User: The target is a protein-disulfide isomerase from Bacteroidota.

Target sequence: MRKTILIFSVLLIGLYSCNYKEKKAEREAKEDVIKSTLIKVRQEVPEFTFITLSNDTVNINALKGKIVFMNFFATSCPICIKELPFIESDIWAKHKDNKNFELIVFGREHNADEMISFKEKTGYTFNIVPDPGRKIYSLFAERYIPRNIVLDREGRIIYQATGFDDKEFAKLKETIEKELSKQ

Starting minibinder: SEELKKSLKKAKMIIKVLKIMIPETTKKAKEASGGEKREAIRRLRIFIEFLEEYQEEAEELERRIAQQ

Here is the predicted structure of the unmutated complex.
């Protein structure tokens, strides 16, 4: 009886210590994502210009009037690769013909040839844009991808998130649909 | 159901993209040295783990669809 009680007490202490370490690591990771994020919800999007795969130059301010979804990825990012089919099927396929909606998928540190090749091999239909040197990404964050950002019709950031999971992806979809329904 | 078929389509697309990325990452791992090689090997392991996960998911979804 005394030995059985001691064994249960040691097991409970071990389970408690393991759970504590997991919660601490999760908090530190969230804090690091926050530290690496250079934009805030309700701020105006930083001004920038991007070049499409068709060689058109676009200023982000020219997209005012639309709900704009921006995604940052790299082909070397396994979580990003897992996310892109959900973006294609659940967001782009649903809203691509809505003239009040725009999606731009930025290839962080990728050049145009790499993005053309990637789009051809995968068959994705959303707009992919090169971001060599992290020039555009660096306006939004120092590290971590994927990053998802939504702009309202005035060019204000109304949503931002890092990483990919089912709960956060549902919030992303809900944000886009809510804003599109306002008109 | 249509929801199961949509989930299967997504899983198959993930598998397709992973099958593109794995050979390219393997080539980088063979050709690189030092830190670039270690990073390529780490990415390759994750891609292979995801491929196995989504192959299992696709098989499960096919079984569920076949039972309808």
């Amino acid at each position: 009886m005394r030995k059985t009680i001691l064994i249960f007490s040691v097991l409970l202490i071990g389970l408690y210590s393991c759970n504590y370490k997991e919660k601490k690591a999760e908090r530190e990771a969230k804090e690091d994502v926050i530290k690496s994020t250079l934009i805030k919800v309700r701020q105006e999007v930083p001004e920038f210009t991007f070049i499409t795969l068709s060689n058109d130059t676009v200023n982000i301010n020219a997209l005012k009037g639309k709900i704009v979804f921006m995604n940052f990825f790299a082909t070397s990012c396994p979580i990003c690769i897992k996310e892109l089919p959900f973006i294609e099927s659940d967001i782009w396929a649903k809203h691509k013909d809505n003239k009040n909606f725009e999606l731009i998928v930025f290839g962080r540190e990728h050049n145009a040839d790499e993005m053309i090749s990637f789009k051809e091999k995968t068959g994705y239909t959303f707009n992919i844009v090169p971001d060599p040197g992290r020039k555009i990404y660096s306006l939004f964050a120092e590290r971590y991808i994927p990053r998802n950002i939504v702009l309202d019709r005035e060019g204000r950031i109304i949503y931002q998130a890092t990483g990919f999971d089912d709960k956060e992806f549902a919030k992303l979809k809900e944000t886009i649909e809510k804003e599109l329904s306002k008109q | 159901s249509e929801e199961l078929k949509k989930s299967l389509k997504k899983a198959k697309m993930i598998i397709k993209v992973l099958k593109i990325m794995i050979p390219e990452t393997t080539k980088k791992a063979k050709e690189a040295s030092g830190g670039e090689k270690r990073e390529a090997i780490r990415r390759l392991r994750i891609f292979i783990e995801f491929l196995e996960e989504y192959q299992e998911e696709a098989e499960e979804l096919e079984r569920r669809i076949a039972q309808q």

Advisor: All structures and binding outcomes here are computed, and none has been tested experimentally.

User: What does Phe47Ile do to the binder?

Advisor: Predicted affinity decreases sharply, so the starting design remains the incumbent. Phe47, on the binder's second helix, rests against the target's Pro78 and Ile81, whereas isoleucine only grazes Pro78. The smaller, branched side chain probably cannot cover this hydrophobic patch. Contacts along the first helix also shift.

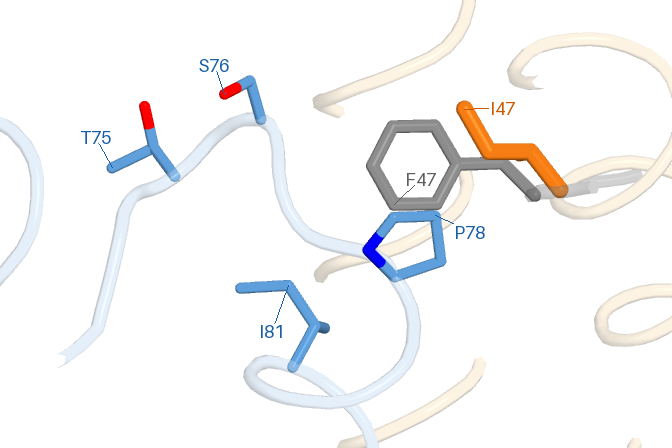
Phe47Ile beside target Pro78 and Ile81, with the old side chain gray, the new one orange and target residues blue. Here and below, any dashes link polar atoms that lie close in one sampled model; the text counts only contacts that most of the models share.

User: What about Met13Lys?

Advisor: It is a better predicted binder and becomes the incumbent. On the first helix, lysine keeps methionine's packing against target Pro85 and Tyr124, adding a salt bridge to Glu88 and a hydrogen bond to the Thr122 backbone, which binder Lys16 gives up. Its greasy stem and charged tip seem to suit this mixed surface.

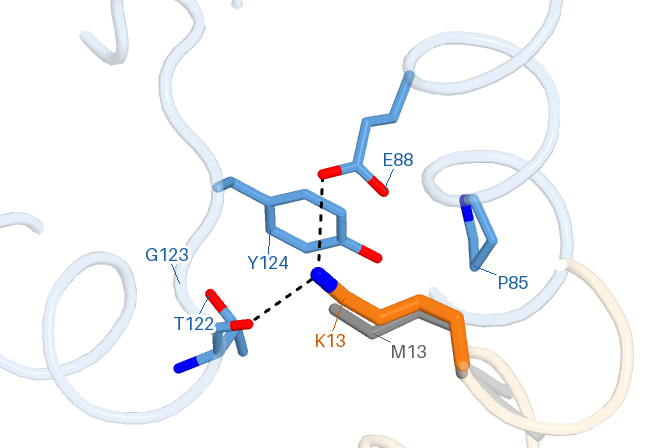
Met13Lys with target Pro85, Glu88, Thr122 and Tyr124.

User: And Arg43Gln?

Advisor: Predicted affinity falls steeply, and the swap is dropped. On the second helix, glutamine keeps arginine's packing and backbone hydrogen bond with target Ser76 but loses Pro78. Farther away, binder Lys13 loses its contacts with Pro85, Glu88 and Thr122, so the cost may reflect a shifted fit more than the local change.

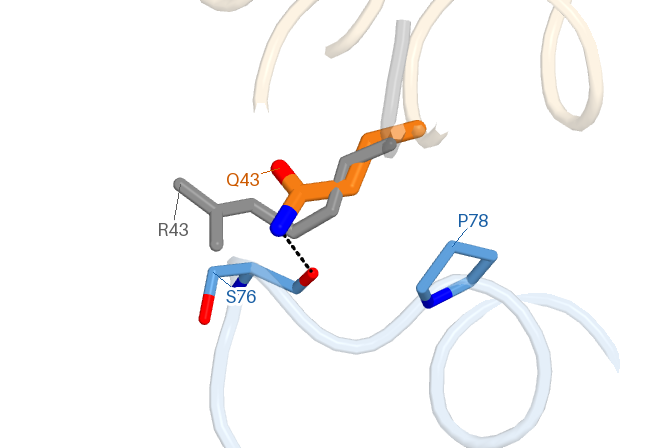
Arg43Gln next to target Ser76 and Pro78.

User: How does Phe50Asn fare?

Advisor: This variant is a far poorer predicted binder. Phe50, on the second helix, lies against the target's Pro78, Ile79 and Lys82. With asparagine there is no reliable docked structure to inspect, but a small polar group is plausibly a poor substitute for a ring on that surface.

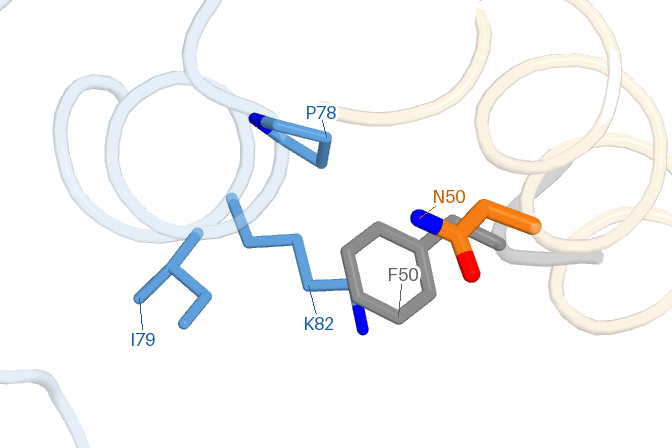
Phe50Asn with target Pro78, Ile79 and Lys82.

User: What happens with Arg43Gln + Phe50Tyr?

Advisor: Predicted affinity decreases greatly, leaving the incumbent in place. Gln43 still touches target Ser76, without arginine's hydrogen bond or Pro78 contact. Tyr50 keeps Pro78 and Lys82 but not Ile79, and binder Lys13 again loses its polar links. Since Arg43Gln alone does similar damage, this says little about tyrosine.

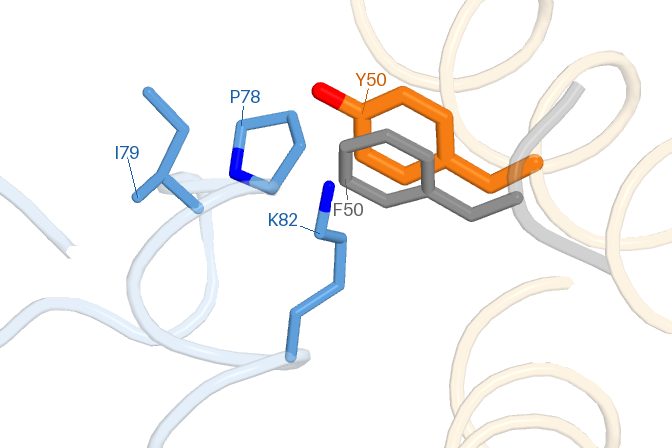
The Phe50Tyr swap near target Pro78, Ile79 and Lys82.

User: What is the result of Ile14Trp + Phe50Asp?

Advisor: The pair makes a much poorer predicted binder and is discarded. Ile14, on the first helix, packs against target Pro85 and Phe86, but the variant cannot be placed with confidence. Tryptophan may crowd that site, while aspartate puts a charge where Phe50 covers nonpolar surface. Either could be responsible.

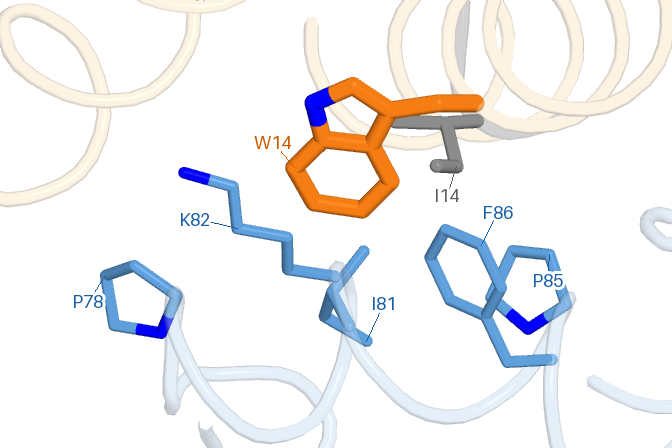
The Ile14Trp swap among target Ile81, Lys82, Pro85 and Phe86.

User: And Phe47Trp + Phe50Ile?

Advisor: There is a large decrease in predicted affinity, so neither swap stays. The two phenylalanines flank target Pro78, and replacing them leaves no trustworthy model of the complex. Both replacements are hydrophobic, which suggests that shape matters too, though their effects cannot be separated.

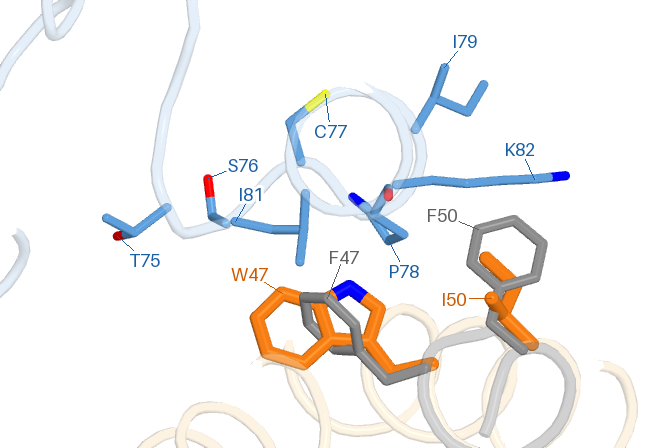
Phe47Trp + Phe50Ile around target Pro78, Ile79, Ile81 and Lys82.

User: What does Lys10Gly do?

Advisor: It gives a far poorer predicted binder, and the incumbent stands. Lys10, on the first helix, lies along target Phe86 and Ser89 and forms a salt bridge with Asp90. The variant's placement is uncertain, but glycine has no side chain to supply these contacts and may also loosen the helix.

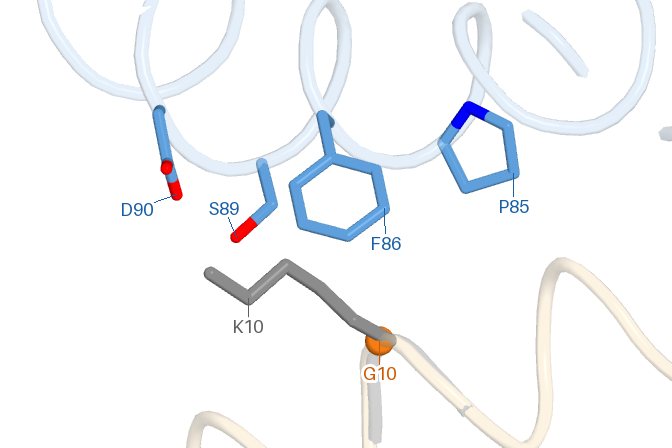
Lys10Gly laid onto the earlier design's pose, with target Phe86, Ser89 and Asp90.

User: How about Lys10Arg + Phe50Tyr?

Advisor: Predicted affinity increases, and both swaps enter the incumbent. Arg10 retains the target's Phe86 and the Asp90 salt bridge, reaches Pro85 and hydrogen-bonds to Ser89. Tyr50 keeps a ring against Pro78 and Lys82 while giving up Ile79. Arginine's broader charged tip may help, but the gain belongs to the pair.

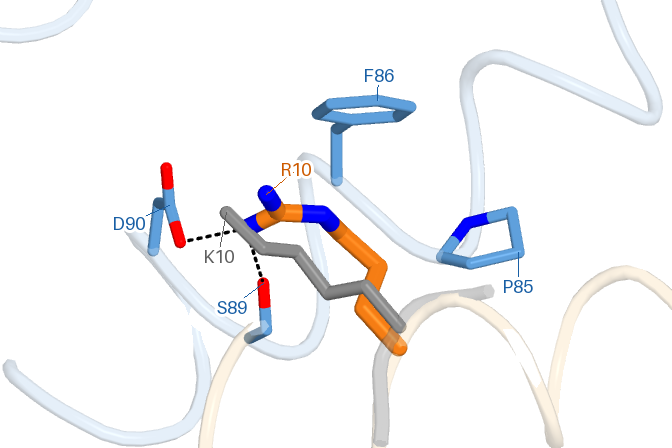
The Lys10Arg swap with target Pro85, Phe86, Ser89 and Asp90.

User: What comes of Ile14Leu + Arg43Gln?

Advisor: The result is a better predicted binder, which takes over as the incumbent. Leu14 keeps target Pro85 and trades Phe86 for Ile81 and Lys82, while binder Arg10 loses its hydrogen bond to Ser89. Gln43 touches Ser76 and Pro78, just as arginine does in the preceding design. Unlike in the earlier Arg43Gln variants, the Pro78 contact and binder Lys13's links survive, so glutamine's effect appears to depend on its surroundings.

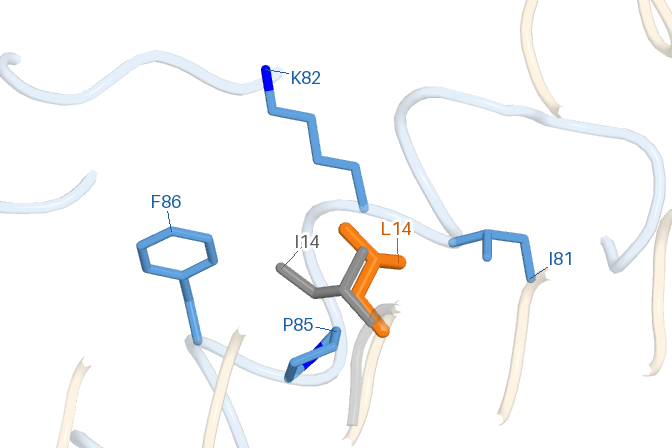
The Ile14Leu swap against target Ile81, Lys82, Pro85 and Phe86.

User: And Arg10Gln + Tyr50His?

Advisor: Predicted affinity decreases, so the incumbent stays. Gln10 hydrogen-bonds to target Ser89 and Asp90 but lacks arginine's salt bridge and Pro85 contact. His50 touches Pro78 and Lys82 as tyrosine does. The missing charge is a plausible cause, although the smaller, more polar ring could also contribute.

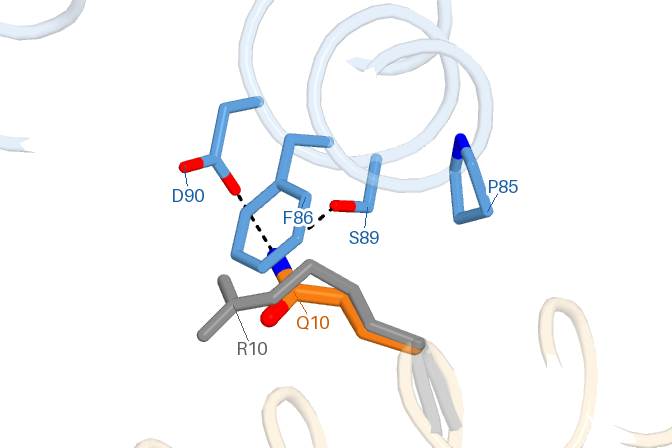
The Arg10Gln swap beside target Pro85, Phe86, Ser89 and Asp90.

User: What about Arg10Gly + Leu14Gly?

Advisor: This is a much poorer predicted binder and is set aside. The glycines merely brush the target around Pro85, losing Arg10's salt bridge to Asp90 and Leu14's packing on Ile81 and Lys82. Binder Lys6 also lets go of Asp90. New contacts on the second helix, including a salt bridge from Glu53 to target Lys82, apparently cannot compensate.

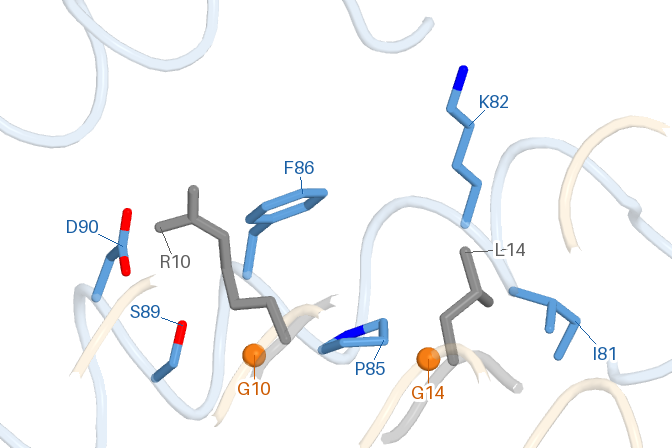
Arg10Gly + Leu14Gly with target Ile81, Lys82, Pro85 and Asp90.

User: How does Lys16Gly + Tyr54His compare?

Advisor: Predicted affinity is about the same, and the incumbent is retained. Lys16 only skims target Lys121 and Thr122, and glycine makes no lasting contact. Tyr54 rests on target Lys82, which histidine hardly reaches. Both positions seem peripheral.

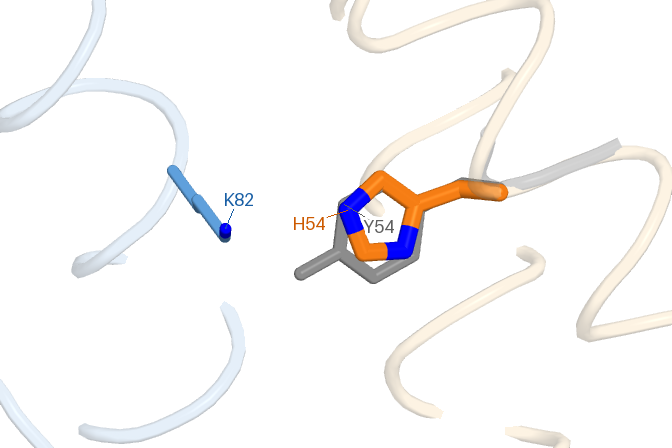
The Tyr54His swap near target Lys82.

User: What does Ile46Ala change?

Advisor: It leaves predicted affinity essentially unchanged and is not adopted. On the second helix, alanine still touches target Pro78, so isoleucine's extra bulk appears to add little.

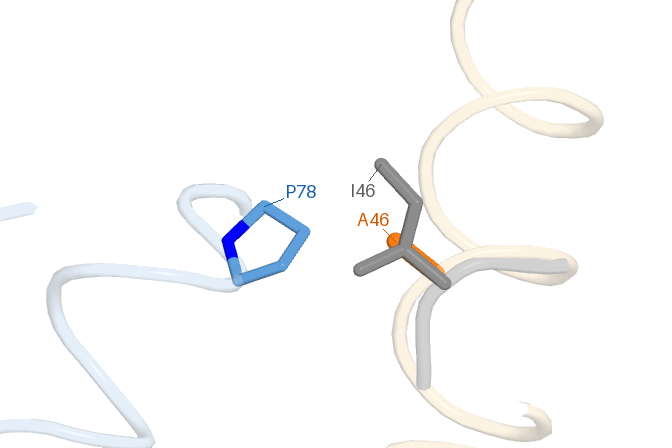
Ile46Ala beside target Pro78.

User: And Val17Ser + Lys28Phe?

Advisor: Together they make a poorer predicted binder, and neither is kept. On the first helix, Ser17 replaces valine's packing on target Thr122 and Tyr124 with a hydrogen bond to Tyr124. Binder Lys13 also loses its salt bridge to Glu88. Lys28 scarcely meets target Ser76 and Phe28 has no stable contact, so position 17 is the likelier cause, though it is not isolated.

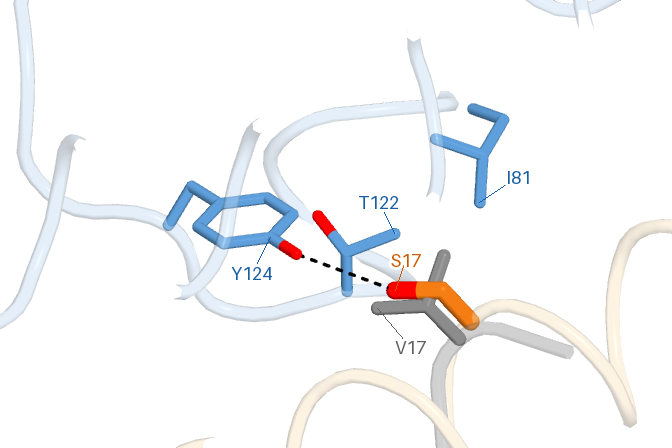
The Val17Ser swap with target Ile81, Thr122 and Tyr124.

User: What happens with Lys16Met + Ile20Arg?

Advisor: Predicted affinity drops substantially, and the incumbent holds. Met16 gains packing on target Thr122. Arg20 hydrogen-bonds to the Lys121 backbone but loses isoleucine's contact with Thr122, while binder Val17 comes away from Tyr124. Lost packing, or a positive charge beside target Lys121, could explain the drop, but the two swaps are confounded.

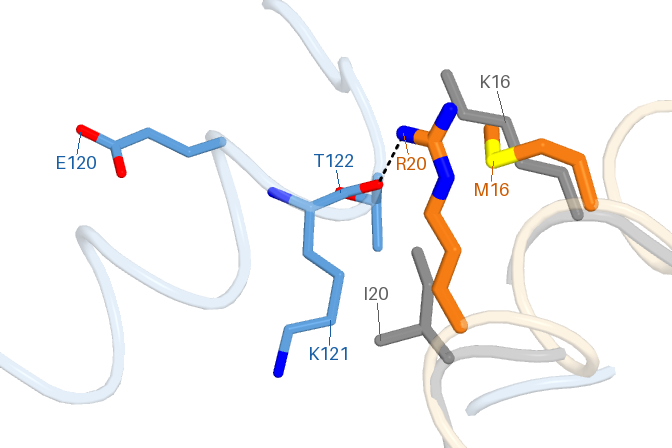
Lys16Met + Ile20Arg facing target Glu120, Lys121 and Thr122.

User: Which design is best overall?

Advisor: The incumbent carrying Lys10Arg + Met13Lys + Ile14Leu + Arg43Gln + Phe50Tyr. It is a far better predicted binder than the start, and its interface is modelled with confidence.

Final sequence: SEELKKSLKRAKKLIKVLKIMIPETTKKAKEASGGEKREAIRQLRIFIEYLEEYQEEAEELERRIAQQ

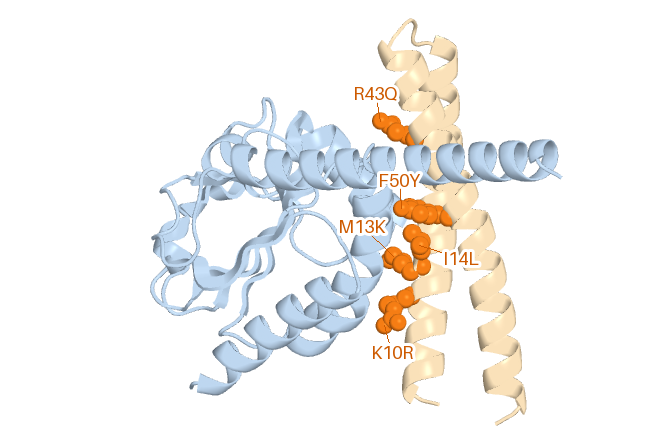
The final complex, with the target pale blue, the binder pale orange and side chains that differ from the start as orange spheres.

User: What does this target want from a binder?

Advisor: The predictions favor a hydrophobic center with charged partners at its edges. On the binder's second helix, that means phenylalanine at 47 against target Pro78 and Ile81, and phenylalanine or tyrosine at 50 against Pro78 and Lys82. On the first, they favor aliphatic side chains: leucine at 14 by target Ile81 and Pro85, valine at 17 by Thr122 and Tyr124, and isoleucine at 20 by Lys121 and Thr122, though evidence for these comes from paired swaps.

Long, positive side chains suit binder positions 10 and 13, where they lie across target Pro85 and pair with Asp90 and Glu88, respectively. Binder Lys6 and Glu24 also form modelled salt bridges, with target Asp90 and Lys121, but neither is varied. Binder positions 16, 46 and 54 tolerate the smaller residues tried, while glutamine at 43 fares well only in the design that also has Arg10, Leu14 and Tyr50.

The predictions argue against losing the rings at 47 and 50, placing glycine at 10, or trading hydrophobic packing for polar side chains, even when those offer a new hydrogen bond.